Shaping an antibody against a DUF4326 protein

A tryptophan on a helix offers its broad ring to a binder, with an arginine one turn away and proline-containing loops nearby. This site belongs to our target, a DUF4326 domain-containing protein from Mycobacteriaceae. The binder is an antibody Fv, made of heavy (HC) and light (LC) variable domains.

Target sequence: MPERIQRKRTKGWKTPMCSCGCGTPARYVGRPGKWGNPFQVIETTPGHWSVIDENDVDYTEPPGGWTNKQRAMWKATGLYHNELVQWSEKHMMLPELRGHDLVCWCPLDSPCHADVLLHHANWDDAHA

Starting design: VH: QVQLQQSGPELVKPGASVKMSCKASGYNFTLYFMGWVKQRTGQGLEWIGEILPKFSFTYYNEKFKDKATLTADKSSNTAYMQLSSLTSEDSAVYFCARDLSMVIDHYAYWGQGTTVTVSS VL: DIELTQSPASLSASVGETVTITCRASGNIRNNLAWYQQKQGKSPQLLVYKASNLADGVPSRFSGSGSGTQYSLKINSLQPEDFGSYYCQHDGGDDPHTFGGGTKLEIK

Predicted complex (target, then binder):
């Protein structure tokens, strides 16, 4: 089963080999790159998180931002999903991720666009 | 197509607990919040809380945090709500509901409701 | 927490009339407001999302409007099937999702 892997900044950390047995490292899906999430979770005031894209468009729903970071992270993940399903080239691109572990910076106990990518690359949904 | 099938009616005594279910189909169960809503006979709608199954994130209306416990079984695509220490005030219809999309947090898909009757 | 004050609590109208139901929020909710219709004995049905967008299958005689703290649902040329209860809902971010108290729309 392909998994999400958290990239670390610790000294000596290396991208592990993909668990599929392909002989290549797990796939990085963070920024910069075509799989990166353009919807960023930013702490705009202490204890409050906003979701803002690369063009400074604000997607934050509660006035002043979410006080629960995981809700903001899930909003960013949902926005990524919405963009991915509308991406005309995704059918040609997603196969490169199929069966491979995916690497990003997000903590494993938190929402991440890599969860969306794992789903769409491996468990295609009739509505995706 | 998205469908939410809830468990059948419950007749329970004061002080007991009840656990009801909401079985989801037609979408990726783990990636959407499942909400729970209470409606007493002839009354309005009250939001109880919601759960995100992939991470077991739960968010509760403060009024219900000591009354309701939300869980999910990802392998069976089933969300559960347990109500504890039942009183006559807990007699109601309880709905599960899913958001329209991962972006739009308005409940577009509703279960048929589970009626709970608390009687001595 | 955001509170929603829905008015009127009940409304009597005739087929063919136009009615407006209002929902006032205790703070700015940035158009994160839904409208639901509920017929007796049934589950609620989404009519409007994000203040002004009609859900699929909803007749065009329904419309939502508003911004900030003031929102409205308008029903043009009432039909027999439009009688029932109507609720607004805010999806409050961190805080509990909040429903308005409801409006019962009855045939006159």

All structures here are predicted, and every change in binding is computed from them rather than measured. Binder residues are marked HC or LC and numbered sequentially along each chain, without an antibody numbering scheme; unmarked residues are the target's. Each step makes one or more replacements in the best design so far, called the reference, and is compared with it.

What happens when HC Y59D, HC M102Y and LC G92P are made together? HC Y59 in CDR-H2 rests against N68 and R71, HC M102 in CDR-H3 covers W74, G78 and H81, and LC G92 in CDR-L3 grazes P62.

Result: The design ranks lower, and the reference stands. HC D59 forms a salt bridge with R71 but leaves N68, while HC Y102 hydrogen-bonds to H81 but leaves W74. LC P92 makes no lasting contact, and HC F57 loses P111. The lost packing may outweigh the new polar bonds, though no single replacement can be blamed.

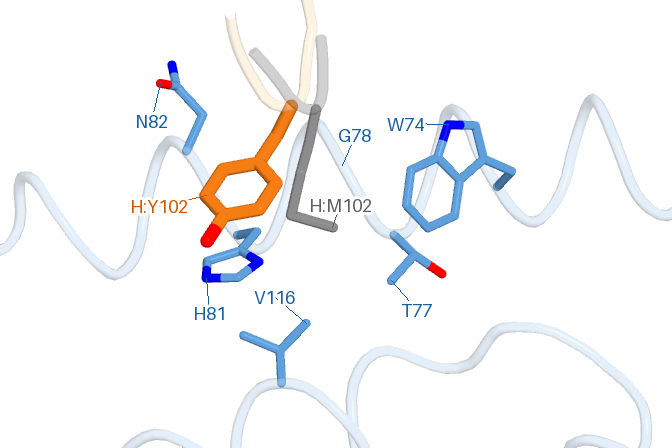
HC M102Y is shown near W74, G78 and H81, with the old side chain gray, the new one orange and target residues blue. Each close-up shows one of several predicted models, with close polar atoms joined by dashes; the description keeps to bonds found in a majority of the models.

What does HC G26L do? This CDR-H1 glycine has no regular contact with the target.

Result: The rank is about the same, so the glycine stays. Leucine only brushes A128, the target's last residue, probably burying too little surface to matter.

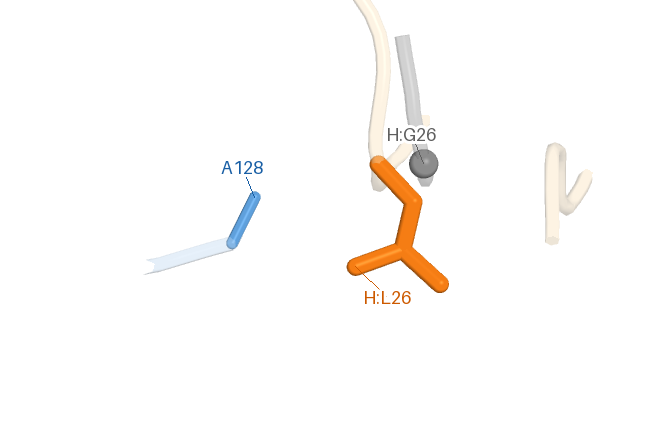
HC G26L is shown with target A128.

How does HC L31P fare? The leucine, also in CDR-H1, leans on the helical H119.

Result: It ranks far lower and is dropped. The antibody can no longer be placed reliably on the target. Proline restricts the backbone and lacks an amide hydrogen, so it may distort the loop.

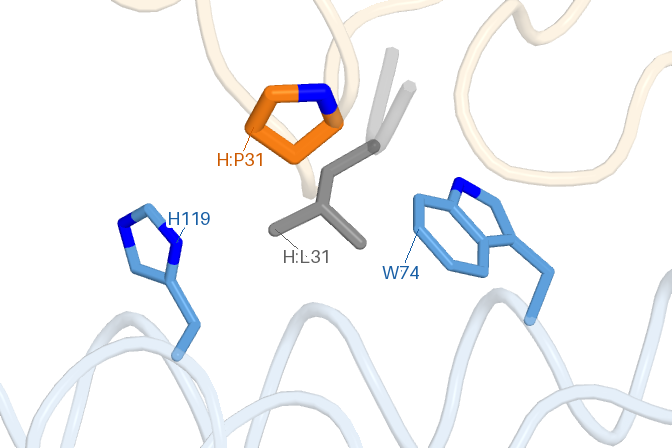
HC L31P is shown with target W74 and H119.

What if the same leucine beside H119 becomes aromatic, through HC L31F?

Result: This design ranks higher and becomes the reference. Phenylalanine keeps H119 and also reaches V116, about a helical turn away. Its flat, nonpolar face probably covers this patch more fully.

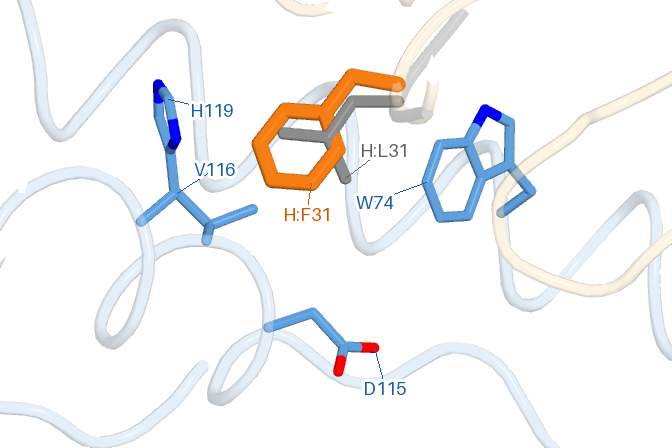
HC L31F is shown with target W74, D115, V116 and H119.

What comes of HC F31I, which exchanges the ring lying on V116 and H119 for a branched side chain?

Result: The design ranks far lower, and phenylalanine remains. Isoleucine touches W74 instead of those two residues. Hydrophobicity alone seems insufficient, and a side chain that branches next to the backbone may have the wrong shape to reach H119.

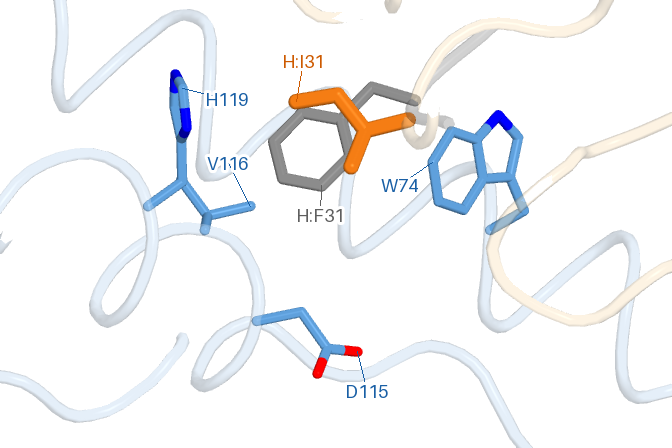
HC F31I is shown with target W74, D115, V116 and H119.

How does the interface respond to HC E50W? This CDR-H2 glutamate forms a salt bridge with R71.

Result: The replacement ranks far lower and is discarded. Tryptophan hardly meets R71, and HC Y59 loses its own contact with that arginine. The glutamate probably both balances the charge of R71 and holds it in place for the tyrosine.

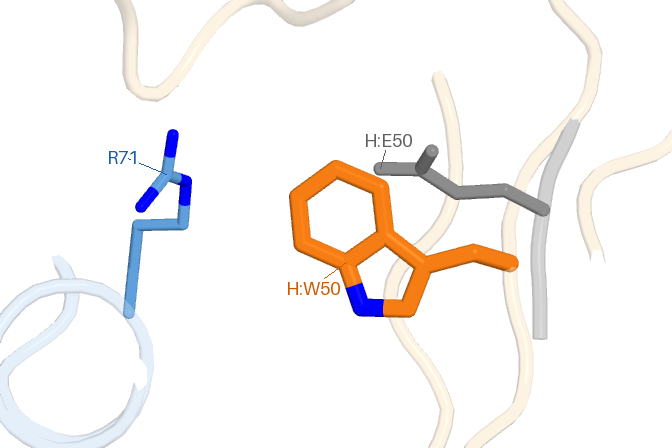
HC E50W is shown with target R71.

What about another acid nearby, from HC Y59E? In the current reference, the tyrosine lies against R71.

Result: It ranks lower, so tyrosine stays. Glutamate makes a salt bridge to R71, but HC F57 shifts from Q70 and P111 to N68 and R71, and LC R30 leaves P63. The added charge pair apparently does not repay the disturbed packing.

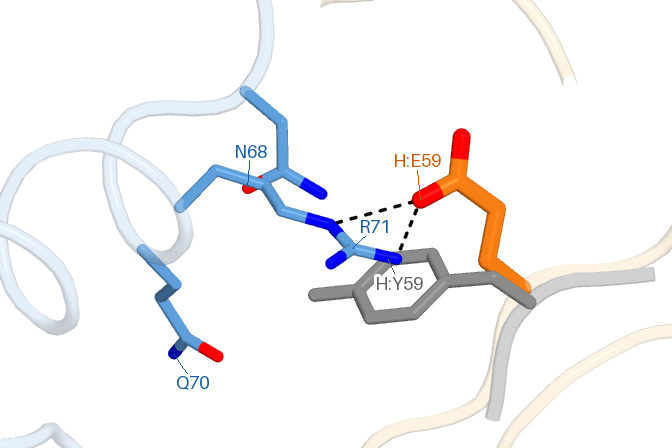
HC Y59E is shown with target N68, Q70 and R71.

What follows from HC K54G? This CDR-H2 lysine rests on D115 and pairs with its charge.

Result: Glycine ranks lower and is not kept. It has no stable target contact, and HC F31 also loses V116. Losing the lysine's interaction is the likely cause, perhaps together with a more flexible loop.

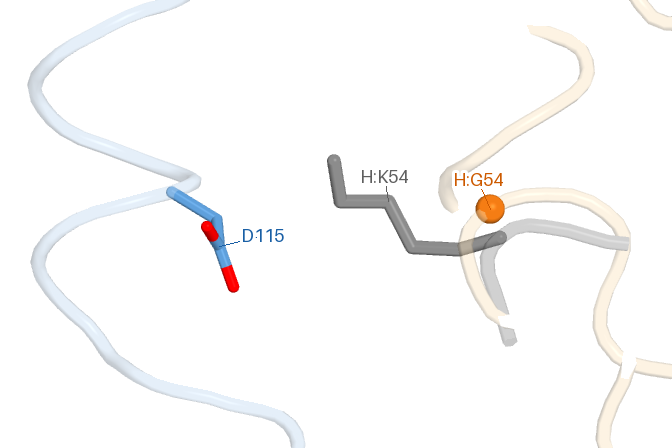
HC K54G is shown with target D115.

Where does HC L52F place the design? The leucine sits in CDR-H2, against the ring of W74.

Result: It ranks far lower than the reference, which keeps leucine. Phenylalanine still touches W74, so the contacts do not explain the drop. One possibility is that the larger, stiffer side chain fits this space poorly.

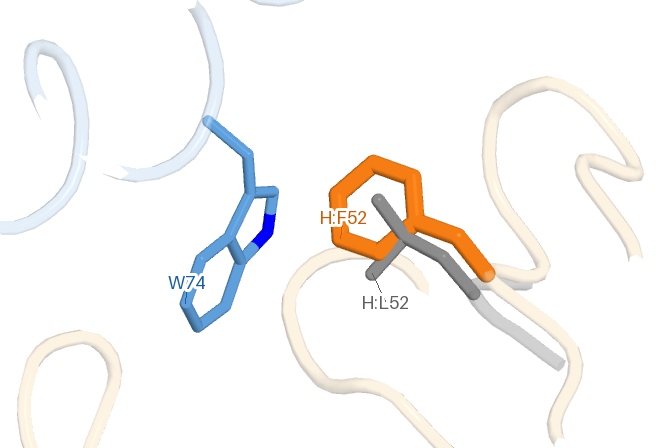
HC L52F is shown with target W74.

What is the joint effect of HC N28Y, HC F57E and LC R30Y? HC N28 in CDR-H1 touches and hydrogen-bonds to H119, HC F57 in CDR-H2 spans Q70 and P111, and LC R30 in CDR-L1 meets P63.

Result: Together they rank lower, and none is carried forward. HC Y28 keeps H119 without the hydrogen bond, HC E57 keeps Q70 but loses P111, and LC Y30 stays on P63. Removing a ring from the nonpolar proline P111 is a plausible cost, but this step does not isolate it.

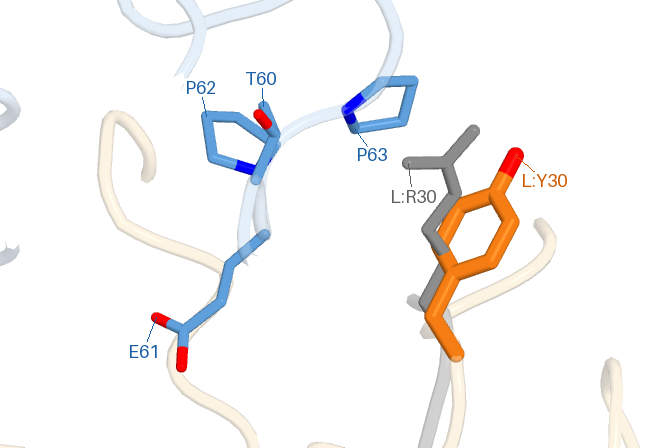
LC R30Y is shown with target T60, E61, P62 and P63.

How does HC Y59I compare, with an aliphatic side chain in place of the ring against R71?

Result: Isoleucine ranks lower, leaving the reference unchanged. It retains R71, while HC F57 gains N68 and loses P111, and LC N32 meets E61. Every replacement tried at HC Y59 coincides with that loss of P111, suggesting that the tyrosine helps position its aromatic neighbour.

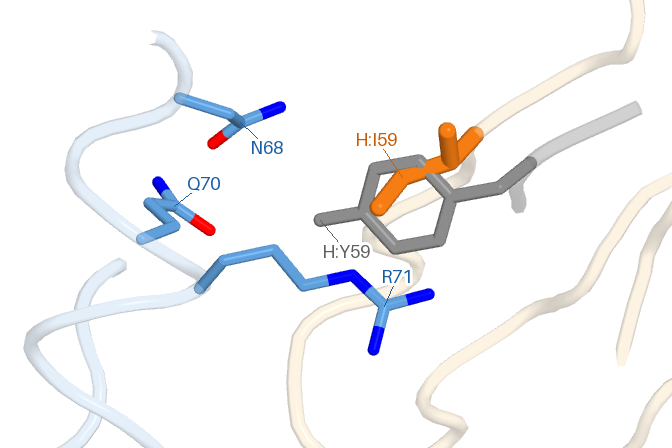
HC Y59I is shown with target N68, Q70 and R71.

What happens with HC F31H, which puts a different ring where phenylalanine meets V116 and H119?

Result: The design ranks far lower and is set aside. No dependable arrangement of the complex emerges, so there are no new contacts to interpret. Histidine is smaller and more polar, and a ring alone appears not to be enough here.

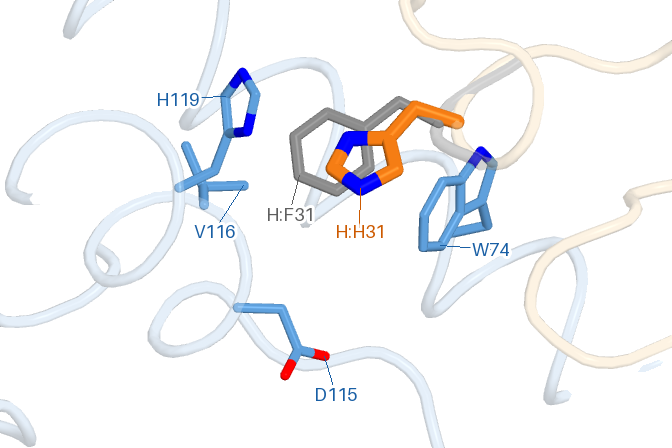
HC F31H is shown with target W74, D115, V116 and H119.

What does LC G92V bring, at the glycine that only skims P62?

Result: Valine ranks lower, and glycine is retained. The new side chain settles against P62 and LC N32 reaches E61, but the salt bridge between HC K54 and D115 disappears. Added bulk may alter the loop or tilt the antibody, at a cost elsewhere in the interface.

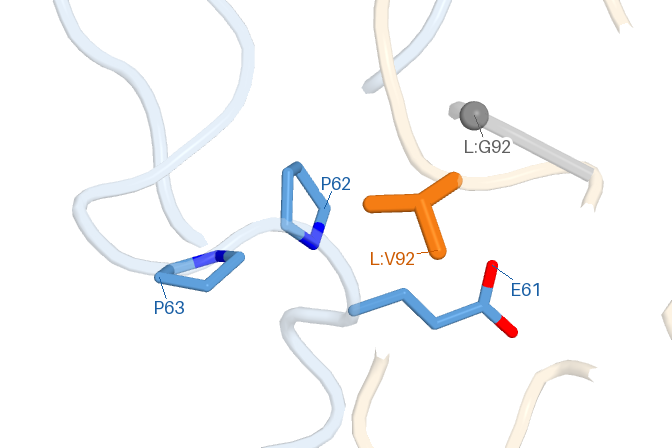
LC G92V is shown with target E61, P62 and P63.

And LC D95S? This CDR-L3 aspartate makes no persistent contact with the target.

Result: The design ranks higher and is the new reference. Serine makes no persistent contact either, so direct interactions offer no explanation. Removing a negative charge next to LC D94 might ease repulsion within the loop.

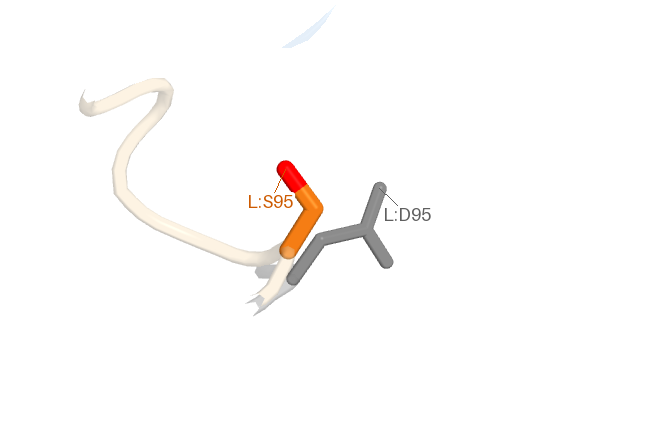
LC D95S is shown with no target residue close enough to draw.

How do HC N28F, HC F33Y and HC F55Y fare as a set? HC N28 touches and hydrogen-bonds to H119, HC F33 in CDR-H1 meets W74, and HC F55 in CDR-H2 lies across W74, D109, S110 and P111.

Result: The set ranks higher, and all three enter the reference. HC F28 rests on H119 without the hydrogen bond, and HC Y33 keeps W74. HC Y55 gives up D109, holds its other partners and adds a hydrogen bond to D115. Elsewhere, HC F31 loses contact with D115 and HC M102 with T77. Adding a polar bond while preserving a ring may help, but the credit cannot be divided among the replacements.

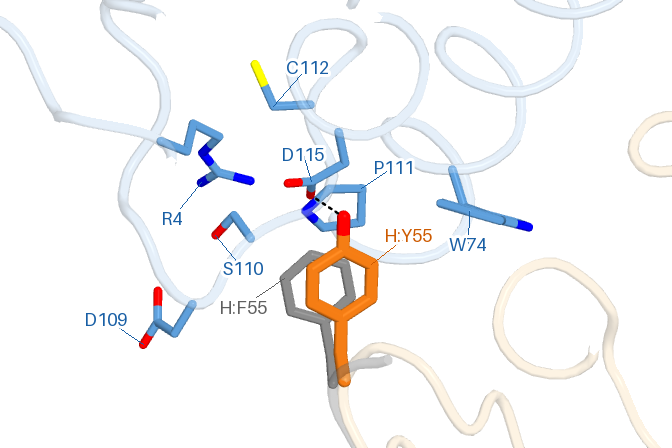
HC F55Y is shown with target W74, D109, S110, P111 and D115.

What is the effect of HC Y55V, at the tyrosine that covers W74, S110 and P111 and bonds to D115?

Result: This step ranks far lower, so tyrosine stays. Valine manages only a glancing contact with S110. HC F31 also loses W74, HC F57 loses P111 and HC V103 loses N82. A short side chain probably cannot bridge the target's helix and loop, which loosens the surrounding fit.

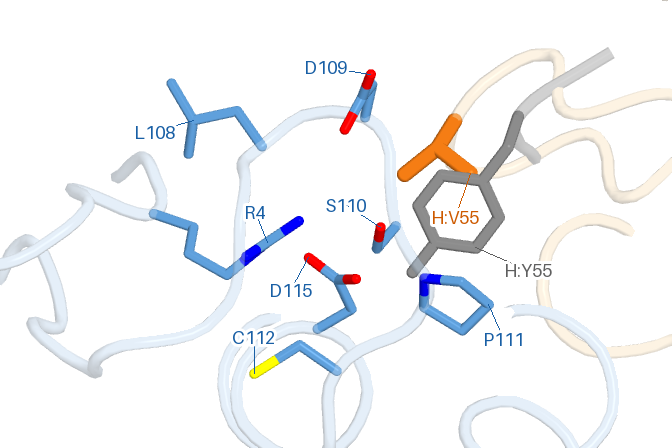
HC Y55V is shown with target D109, S110, P111 and D115.

What changes with LC G93S? This CDR-L3 glycine hydrogen-bonds to R71 through its backbone.

Result: The rank is essentially unchanged, and the reference keeps glycine. Serine preserves the backbone bond and adds a hydrogen bond to E61, while HC F28 picks up W123. The new bond may do little more than replace one to water.

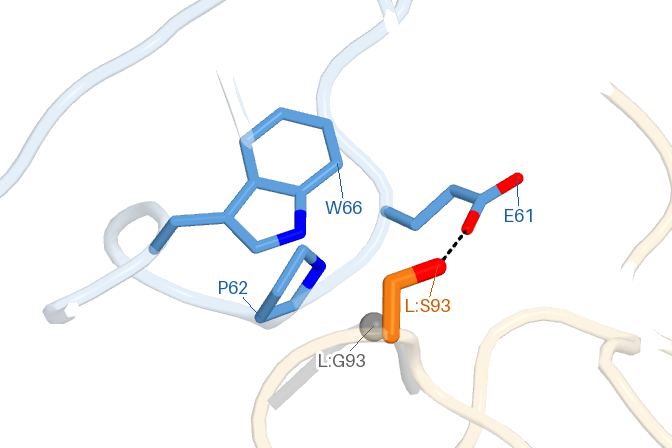
LC G93S is shown with target E61, P62 and W66.

The best design overall carries HC N28F, HC L31F, HC F33Y, HC F55Y and LC D95S. It ranks far higher than the start in predicted binding, and its interface is modelled with confidence.

Final design: VH: QVQLQQSGPELVKPGASVKMSCKASGYFFTFYYMGWVKQRTGQGLEWIGEILPKYSFTYYNEKFKDKATLTADKSSNTAYMQLSSLTSEDSAVYFCARDLSMVIDHYAYWGQGTTVTVSS VL: DIELTQSPASLSASVGETVTITCRASGNIRNNLAWYQQKQGKSPQLLVYKASNLADGVPSRFSGSGSGTQYSLKINSLQPEDFGSYYCQHDGGDSPHTFGGGTKLEIK

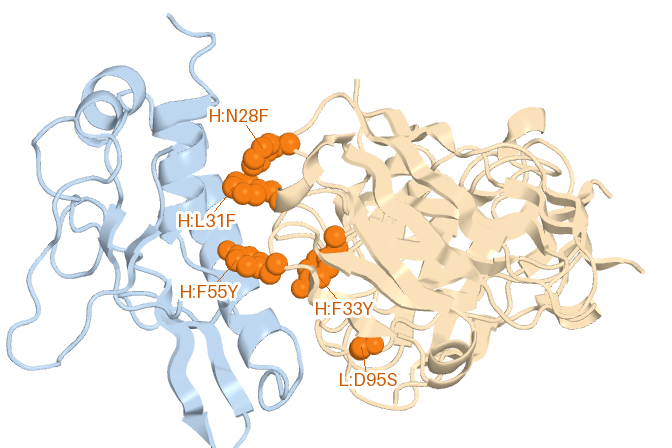
The whole final complex is shown with the target pale blue, the binder pale orange and the side chains that differ from the start as orange spheres.

So what does this target want from a binder? The predictions favor closely fitted nonpolar surfaces around W74, V116 and H119, with phenylalanine at HC 31 and leucine at HC 52. They favor tyrosine at HC 55, reaching from W74 to P111 and bonding to D115, and tyrosine at HC 59 against R71. Charge is best matched by HC E50 opposite R71 and HC K54 beside D115, while serine is preferred to aspartate at LC 95, just off the interface.

HC F28, HC Y33, HC F57 and HC M102 complete the packing, though their positions are tested only in combinations. Other modelled contacts go untested: HC V103 on the helix from K75 to N82, LC K50 with E61, and LC D94 with W66 and T67.

The predictions argue against proline, isoleucine or histidine at HC 31, against a bulky ring at HC 50 or HC 52, and against valine at LC 92. They also disfavor trimming HC 54 or HC 55, or giving up the ring at HC 59. On this surface, a new salt bridge or hydrogen bond is not expected to help when it comes at the expense of existing packing.